# Antibody substitutions against a MoaD/ThiS family protein

A C-terminal glycine is the most distinctive residue of this site. It completes the Gly-Gly tail of the target, a MoaD/ThiS family protein from Actinomycetes. The binder is an antibody Fv.

Target sequence: MPHLIVPGSWHNVTSGKVRSELPAANLRELLDTFVRSHPEAGYRLYSPAGELLPYHLFLVDGEQVPRTTPADDVELAPGSRVEIIAPLAGG

Starting design: VH: QVQLVQSGAEVKKPGASVKVSCKAFGYTFTRSIIHWVRQAPGQGLEWVGWIIIKINKTNYAQKFQGRVTMTRDTSISTAYMELSRLRSDDTAVYYCARTDIIDDTEMIWGQGTMVTVSS VL: DIQMTQSPSSVSASVGDRVTIACRASESIYDDLNWYQQRPGKAPQLLIYAASNLASGVPSRFSGSGSGTDFTLTINSLQPEDFATYYCQQSYGESMTFGGGTKLEIK

A model of the two together, with the target as the first chain:
Amino acid sequence: MPHLIVPGSWHNVTSGKVRSELPAANLRELLDTFVRSHPEAGYRLYSPAGELLPYHLFLVDGEQVPRTTPADDVELAPGSRVEIIAPLAGG
Amino acid sequence: QVQLVQSGAEVKKPGASVKVSCKAFGYTFTRSIIHWVRQAPGQGLEWVGWIIIKINKTNYAQKFQGRVTMTRDTSISTAYMELSRLRSDDTAVYYCARTDIIDDTEMIWGQGTMVTVSS
Amino acid sequence: DIQMTQSPSSVSASVGDRVTIACRASESIYDDLNWYQQRPGKAPQLLIYAASNLASGVPSRFSGSGSGTDFTLTINSLQPEDFATYYCQQSYGESMTFGGGTKLEIK
């Protein structure tokens, strides 16, 4: 299963759990599965219309996901490491 | 030992440019987000922008769009902020501050660089 | 931009006192609110992140609360080193904005 790593500043929405193993074939599915487990993470990831917010950047196995690539099109291998970068100070 | 060391004080005339450096010690520099924050004498803090070192991605406060450029040189673990078309109200102490891209609950600040713009 | 309003702008207190500082955002920022301490002549330091979480090494006499638009920093049993200026800062929007600061002075 892919691993999702979230910023430490997301403490309040993850109860301090920064690493999750979640079943997913692509980035969009990974994020959707994560929000299902942590509903309050939704406001950090998605607009009210369900669009992925532009504030965060993603690394997959250490490489930046291009902003022009739809999250549905970002394939994940078994054991892929996905990191969310929140570039704001402290959060 | 973890620290950020900034370049020395600068005195500039209106219309000139200034380039402030911020050298990192004791960190994996490529895993850094570097923020630039300024403080005019006797005033509060004002965010100028950030740079994500690993991917060279920048974001600037709207007030500074078109006048600020943030760059880095990973070979010497140094970030830069350049501000152009200086005016007297750009007189401030300019700070750099660092967090890790994931472990972002700790923040280290440089000592500040005084930039004085006077005619 | 999201505007951040701090009150009071200054407060005088004695060692051992309890002090409360308020911060209001012009629109909901959920819990994306940080607090900074700046001692005279020093760089700022992160004090609290995500409204209520202490940064590493920050004494437990500091606490933060609030969500949405209204936030509070509380300092219990003031110590001499706590006389400083305190800033709130939102980290929700595309840019960051700081409050105007609250100067805490010795009475």

Numbering runs sequentially along each chain, without an antibody scheme. Binder residues are marked VH or VL, and unmarked residues belong to the target. All structures and outcomes here are computed predictions, plausible but untested by experiment. Each mutant is made from, and compared with, the working design, meaning the best so far.

## 1. VL S91G

Against the target, the VL S91G form is predicted to perform better than the starting design. The CDR-L3 serine only grazes target L88 and A89, and glycine grazes just A89, while neighbouring VL Y92 gains a backbone hydrogen bond to Y55. Removing the side chain may let the loop settle beside the tail. This mutant becomes the working design.

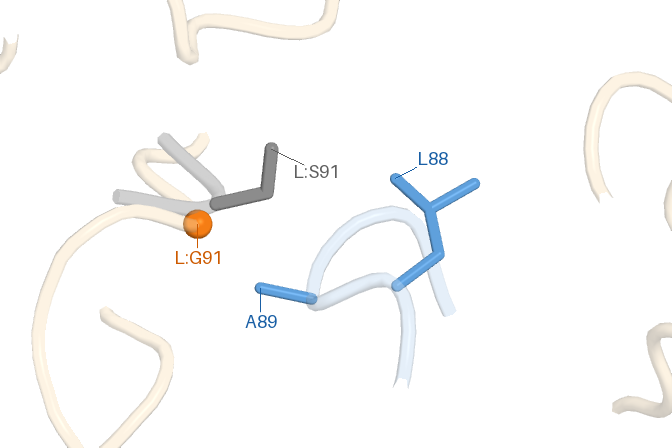
VL S91G beside target L88 and A89, with the old side chain gray, the new residue orange and target residues blue. Throughout, dashed lines are the polar contacts of just the one model drawn; the discussion ignores those that don't recur across predictions.

## 2. VH K57A and VH E106D

Computationally, the binder carrying VH K57A and VH E106D binds far more favorably than the working design. In CDR-H2, alanine removes a positive charge close to target R67, plausibly relieving repulsion. In CDR-H3, aspartate brushes target G91, where glutamate has no steady partner. Packing is gained on V6, L88 and G90, although VH I52 leaves P87 and the new bond to Y55 disappears. Neither substitution can be credited alone, and both are kept.

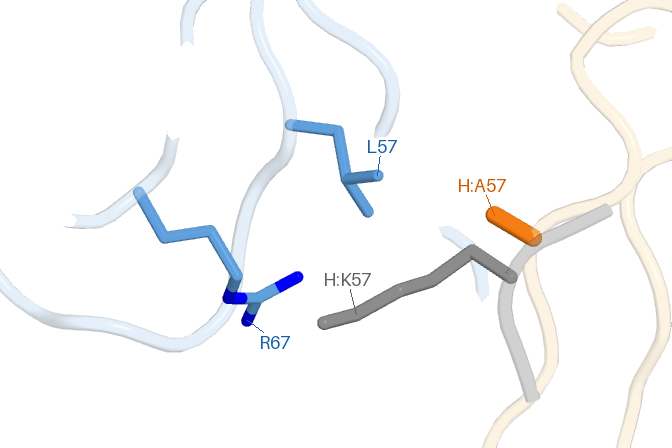
VH K57A with target L57 and R67.

## 3. VH I52V

Carrying VH I52V, the binder forms a modelled interaction that matches that of the working design. The shorter CDR-H2 side chain rests against I85 instead of L57, apparently an even trade of hydrophobic contacts. Isoleucine stays.

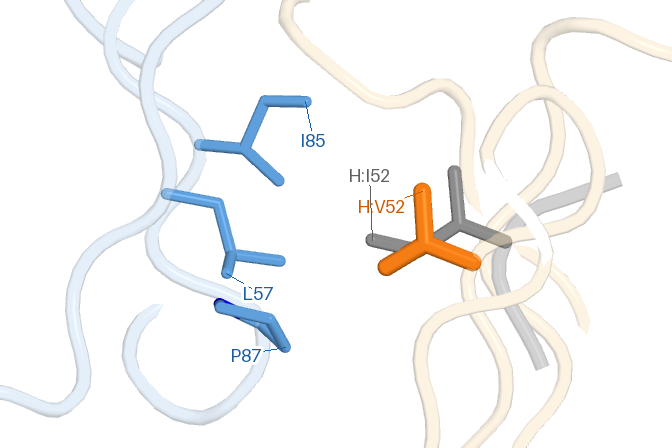
VH I52V near target L57, I85 and P87.

## 4. VH I102Y

The VH I102Y mutant looks like a step backward in the predictions. The CDR-H3 isoleucine lies against I5, V6 and E83, and its backbone bonds to that of G8. Tyrosine adds a hydrogen bond to E83 but loses V6, while E83 switches its salt bridge from VH R31 to VH K54. The ring may displace the loop, since VH D104 and VH T105 also lose packing. It is not adopted.

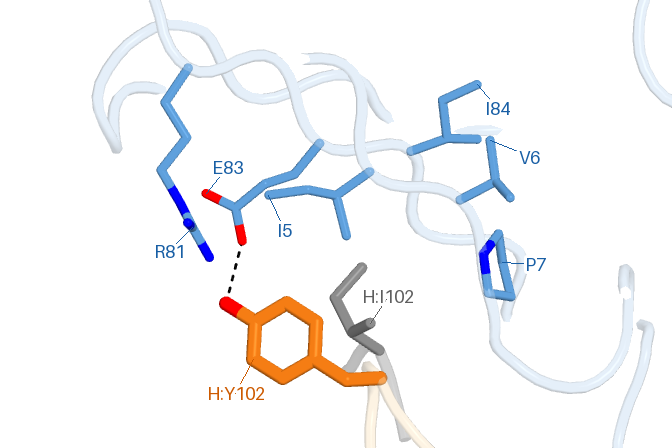
VH I102Y among target residues including I5, V6 and E83.

## 5. VL D32Y

The VL D32Y form is expected to perform worse than the working design. Tyrosine in CDR-L1 contacts Y43, R44 and A89 and bonds to the R44 backbone, but gives up aspartate's salt bridge to R44. VL D31 and VL A50 also lose their hydrogen bonds to N12. The added packing seems a poor exchange for these polar pairings, so aspartate remains.

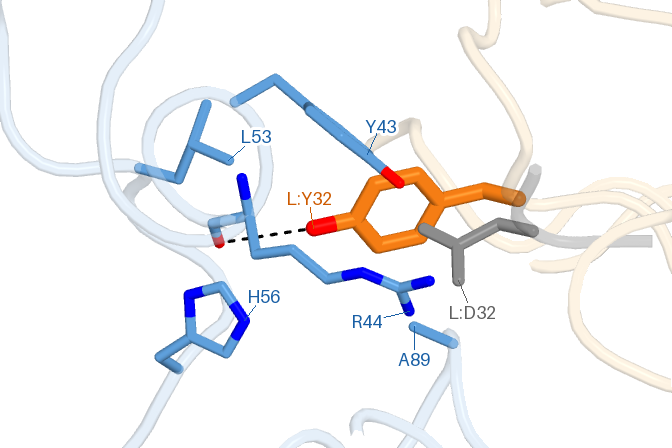
VL D32Y with target residues including Y43, R44 and A89.

## 6. VL N34T

In the model, the binder carrying VL N34T binds less favorably than the working design. The CDR-L1 asparagine lightly contacts target A89, G90 and G91, whereas threonine makes no lasting contact. VH H35 loses its bond to the P87 backbone, and VH D104 releases both terminal glycines. Asparagine, which may help position the tail, is retained.

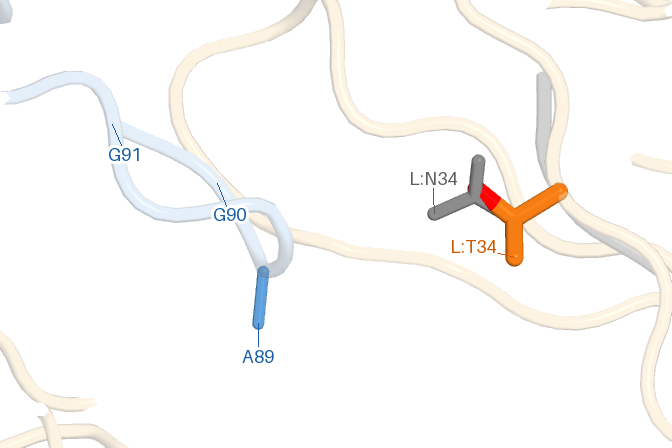
VL N34T beside target A89, G90 and G91.

## 7. VH T99S

With VH T99S, the predicted interaction is about as strong as the working design's. Either CDR-H3 residue merely skims target G91, suggesting that threonine's methyl group matters little. VH T105 loses contact with S9 at no evident cost. The working design is unchanged.

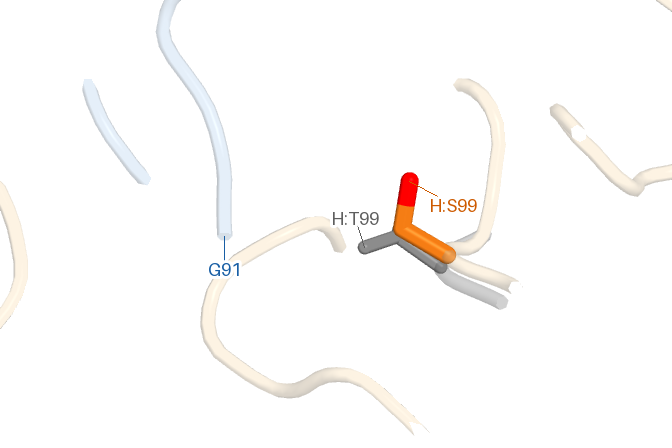
VH T99S near target G91.

## 8. VH I102W

Honestly, the VH I102W mutant looks like a large step backward in the model. Like tyrosine, tryptophan bonds to E83 and keeps the G8 backbone bond but loses V6. Packing on G8 and G90 is lost elsewhere in CDR-H3, as is the VL D31 bond to N12. This patch probably suits a branched aliphatic side chain better than a broad ring. Isoleucine is kept.

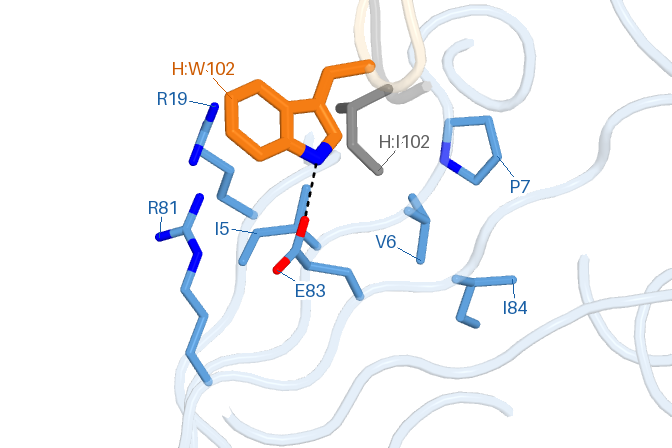
VH I102W among target residues including I5, V6 and E83.

## 9. VH D106Y and VL N34Y

Against the target, the form with VH D106Y and VL N34Y is computed to perform worse than the working design. VH Y106 finds no steady partner, and VL Y34 leans on L88 instead of brushing the last three residues. VL Q89 gains a bond to the L88 backbone, but VH D104 leaves G90. Bulk may disturb the tail, though the two effects cannot be separated. Neither substitution is kept.

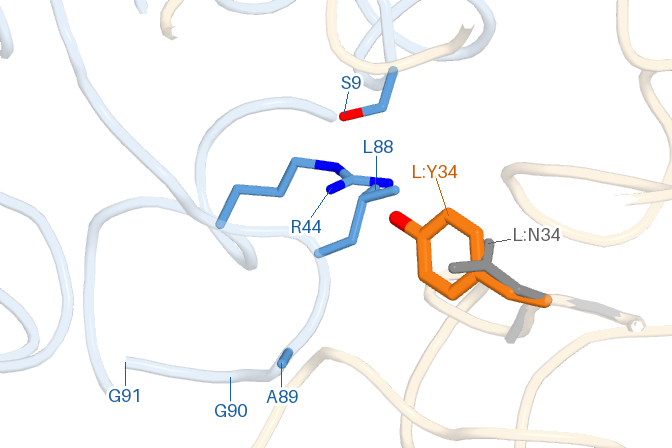
VL N34Y with target residues including L88, A89, G90 and G91.

## 10. VH D104N

Computationally, the binder carrying VH D104N binds far less favorably than the working design. The CDR-H3 aspartate links two target segments, hydrogen bonding to G8 and S9 while contacting G90 and pairing backbones with target G91. Asparagine keeps the S9 bonds and adds one to the A86 backbone, but loses G8 and both terminal glycines. The side chains are similar in size, so the carboxylate's charge and two acceptor oxygens probably matter. Aspartate stays.

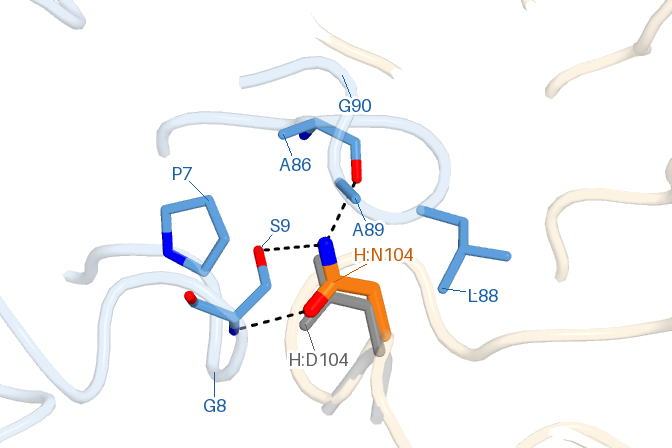
VH D104N with target residues including G8, S9, A86 and G90.

## 11. VL G91I

Carrying VL G91I, the binder forms a far weaker predicted interaction than the working design. Isoleucine only grazes L88, while VH W47 loses L88, VH I102 loses V6 and VH D104 loses G90. As with serine, a side chain here seems to hinder the fit around the tail. Glycine remains.

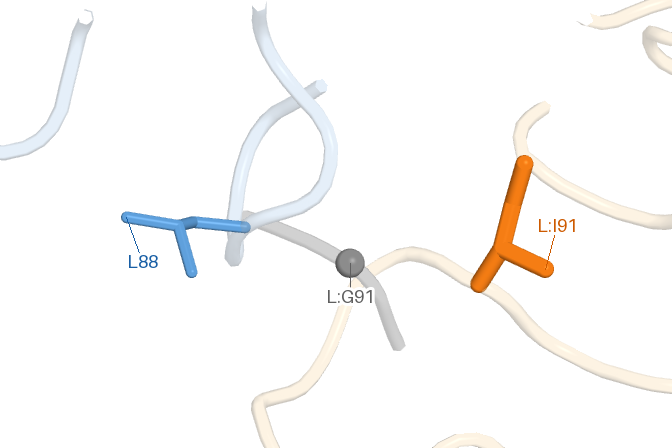
VL G91I beside target L88.

## 12. VH W50I

As modelled, the VH W50I mutant looks like a major setback. The CDR-H2 tryptophan spans L57 and P87, but isoleucine reaches only P87. Farther along the tail, VH D104 and VL L46 lose their hold on target G91. The broad ring may brace the base of the tail, and it is retained.

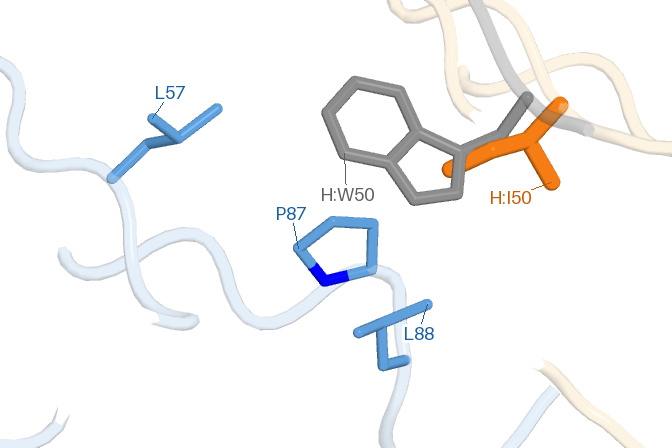
VH W50I with target L57, P87 and L88.

## 13. VL S52N

The VL S52N form is predicted to perform better than the working design. Serine in CDR-L2 scarcely reaches N12, whereas the longer asparagine hydrogen bonds to it. VL N34 also gains a bond to the A89 backbone, though VH T105 slips off G8. The amide, able to both donate and accept, appears well suited to this polar patch. The substitution is carried forward.

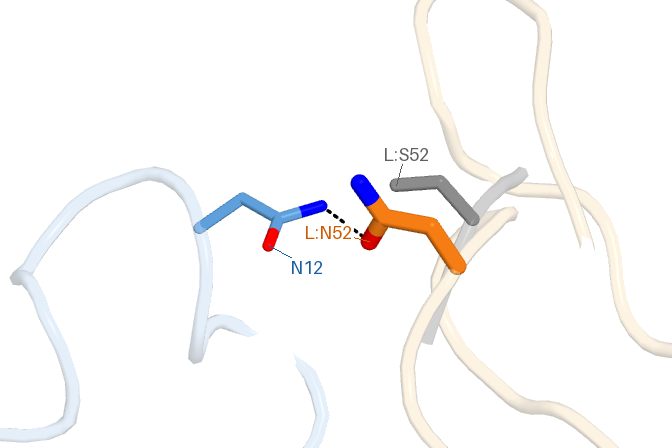
VL S52N beside target N12.

## 14. VH I52V

In the model, the binder carrying VH I52V binds comparably to the updated working design. Valine now contacts both L57 and I85, while the bond between VL N34 and A89 is lost. Either aliphatic residue seems to serve, and isoleucine stays.

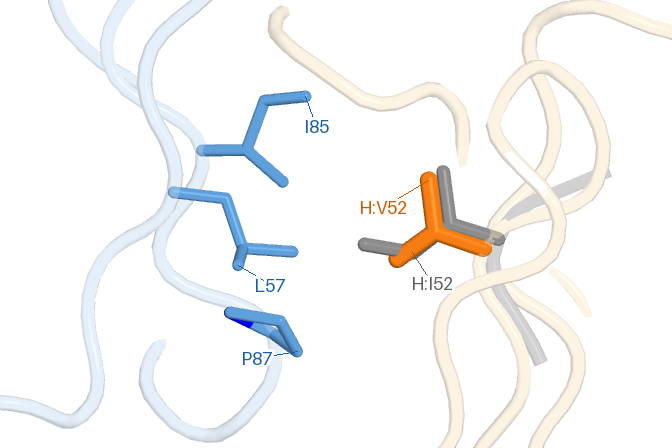
VH I52V with target L57, I85 and P87.

## 15. VH I102Y

With VH I102Y, the computed interaction is far weaker than that of the current working design. Tyrosine again trades V6 for a bond to E83, whose salt bridge moves from VH R31 to VH K54. Packing on G62 and G90 is lost, although VH I52 gains I85 and P87. These contacts do not clearly explain the larger penalty in this background. The mutant is set aside.

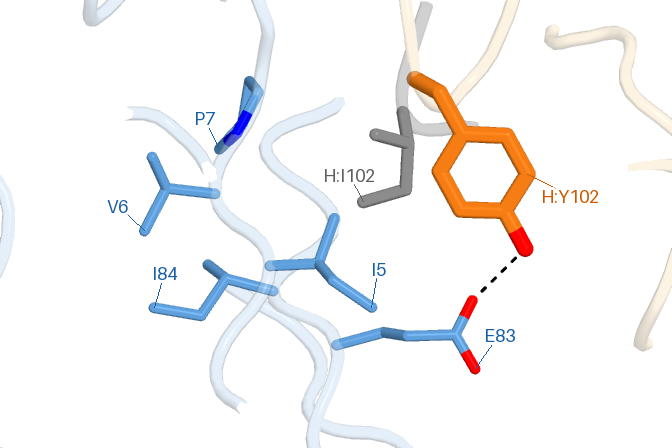
VH I102Y near target residues including I5, V6 and E83.

## 16. VL Y30D and VL G91H

The mutant with VL Y30D and VL G91H looks like a large predicted step backward. Aspartate loses tyrosine's contact with Y43, and histidine only skims the tail. The same VH contacts with L88, V6 and G90 disappear as with VL G91I. That suggests crowding, but either substitution could contribute, and neither is kept.

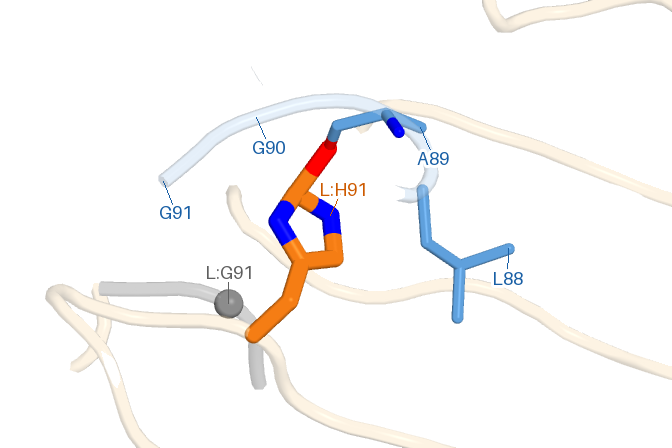
VL G91H beside target L88, A89, G90 and G91.

## 17. VL Y30F

Against the target, the VL Y30F form is expected to perform on a par with the working design. Both rings lie against Y43, so the hydroxyl appears dispensable. Tyrosine remains.

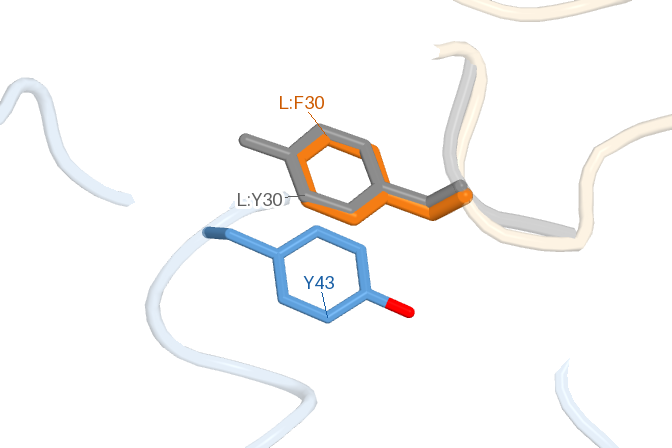
VL Y30F beside target Y43.

## What the target wants from a binder

The best design overall carries VH K57A, VH E106D, VL S52N and VL S91G. It is predicted to bind far better than the start, with a confidently modelled interface.

Final design: VH: QVQLVQSGAEVKKPGASVKVSCKAFGYTFTRSIIHWVRQAPGQGLEWVGWIIIKINATNYAQKFQGRVTMTRDTSISTAYMELSRLRSDDTAVYYCARTDIIDDTDMIWGQGTMVTVSS VL: DIQMTQSPSSVSASVGDRVTIACRASESIYDDLNWYQQRPGKAPQLLIYAANNLASGVPSRFSGSGSGTDFTLTINSLQPEDFATYYCQQGYGESMTFGGGTKLEIK

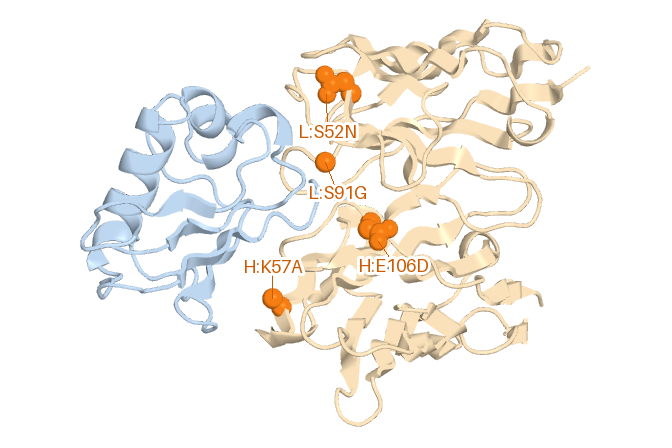
The whole final complex, with the target pale blue, the binder pale orange and side chains that differ from the start as orange spheres.

The predictions favor a binder that holds the tail without crowding it. That means tryptophan at VH 50 against L57 and P87, aspartate at VH 104 linking G8 and S9 to the terminal glycines, asparagine at VL 34, and glycine at VL 91. Nearly every poorer mutant loses the contact between VH 104 and target G90.

Away from the tail, they favor isoleucine at VH 102 against I5 and V6, aspartate at VL 32 opposite R44, and asparagine at VL 52 for N12. Alanine at VH 57 and aspartate at VH 106 are supported only as a pair. Conservative substitutions are tolerated at VH 52, VH 99 and VL 30, where either tested ring meets Y43.

The predictions argue against aromatics at VH 102, bulk at VL 91, a smaller side chain at VH 50, neutral replacements at VH 104 or VL 32, and probably positive charge near target R67.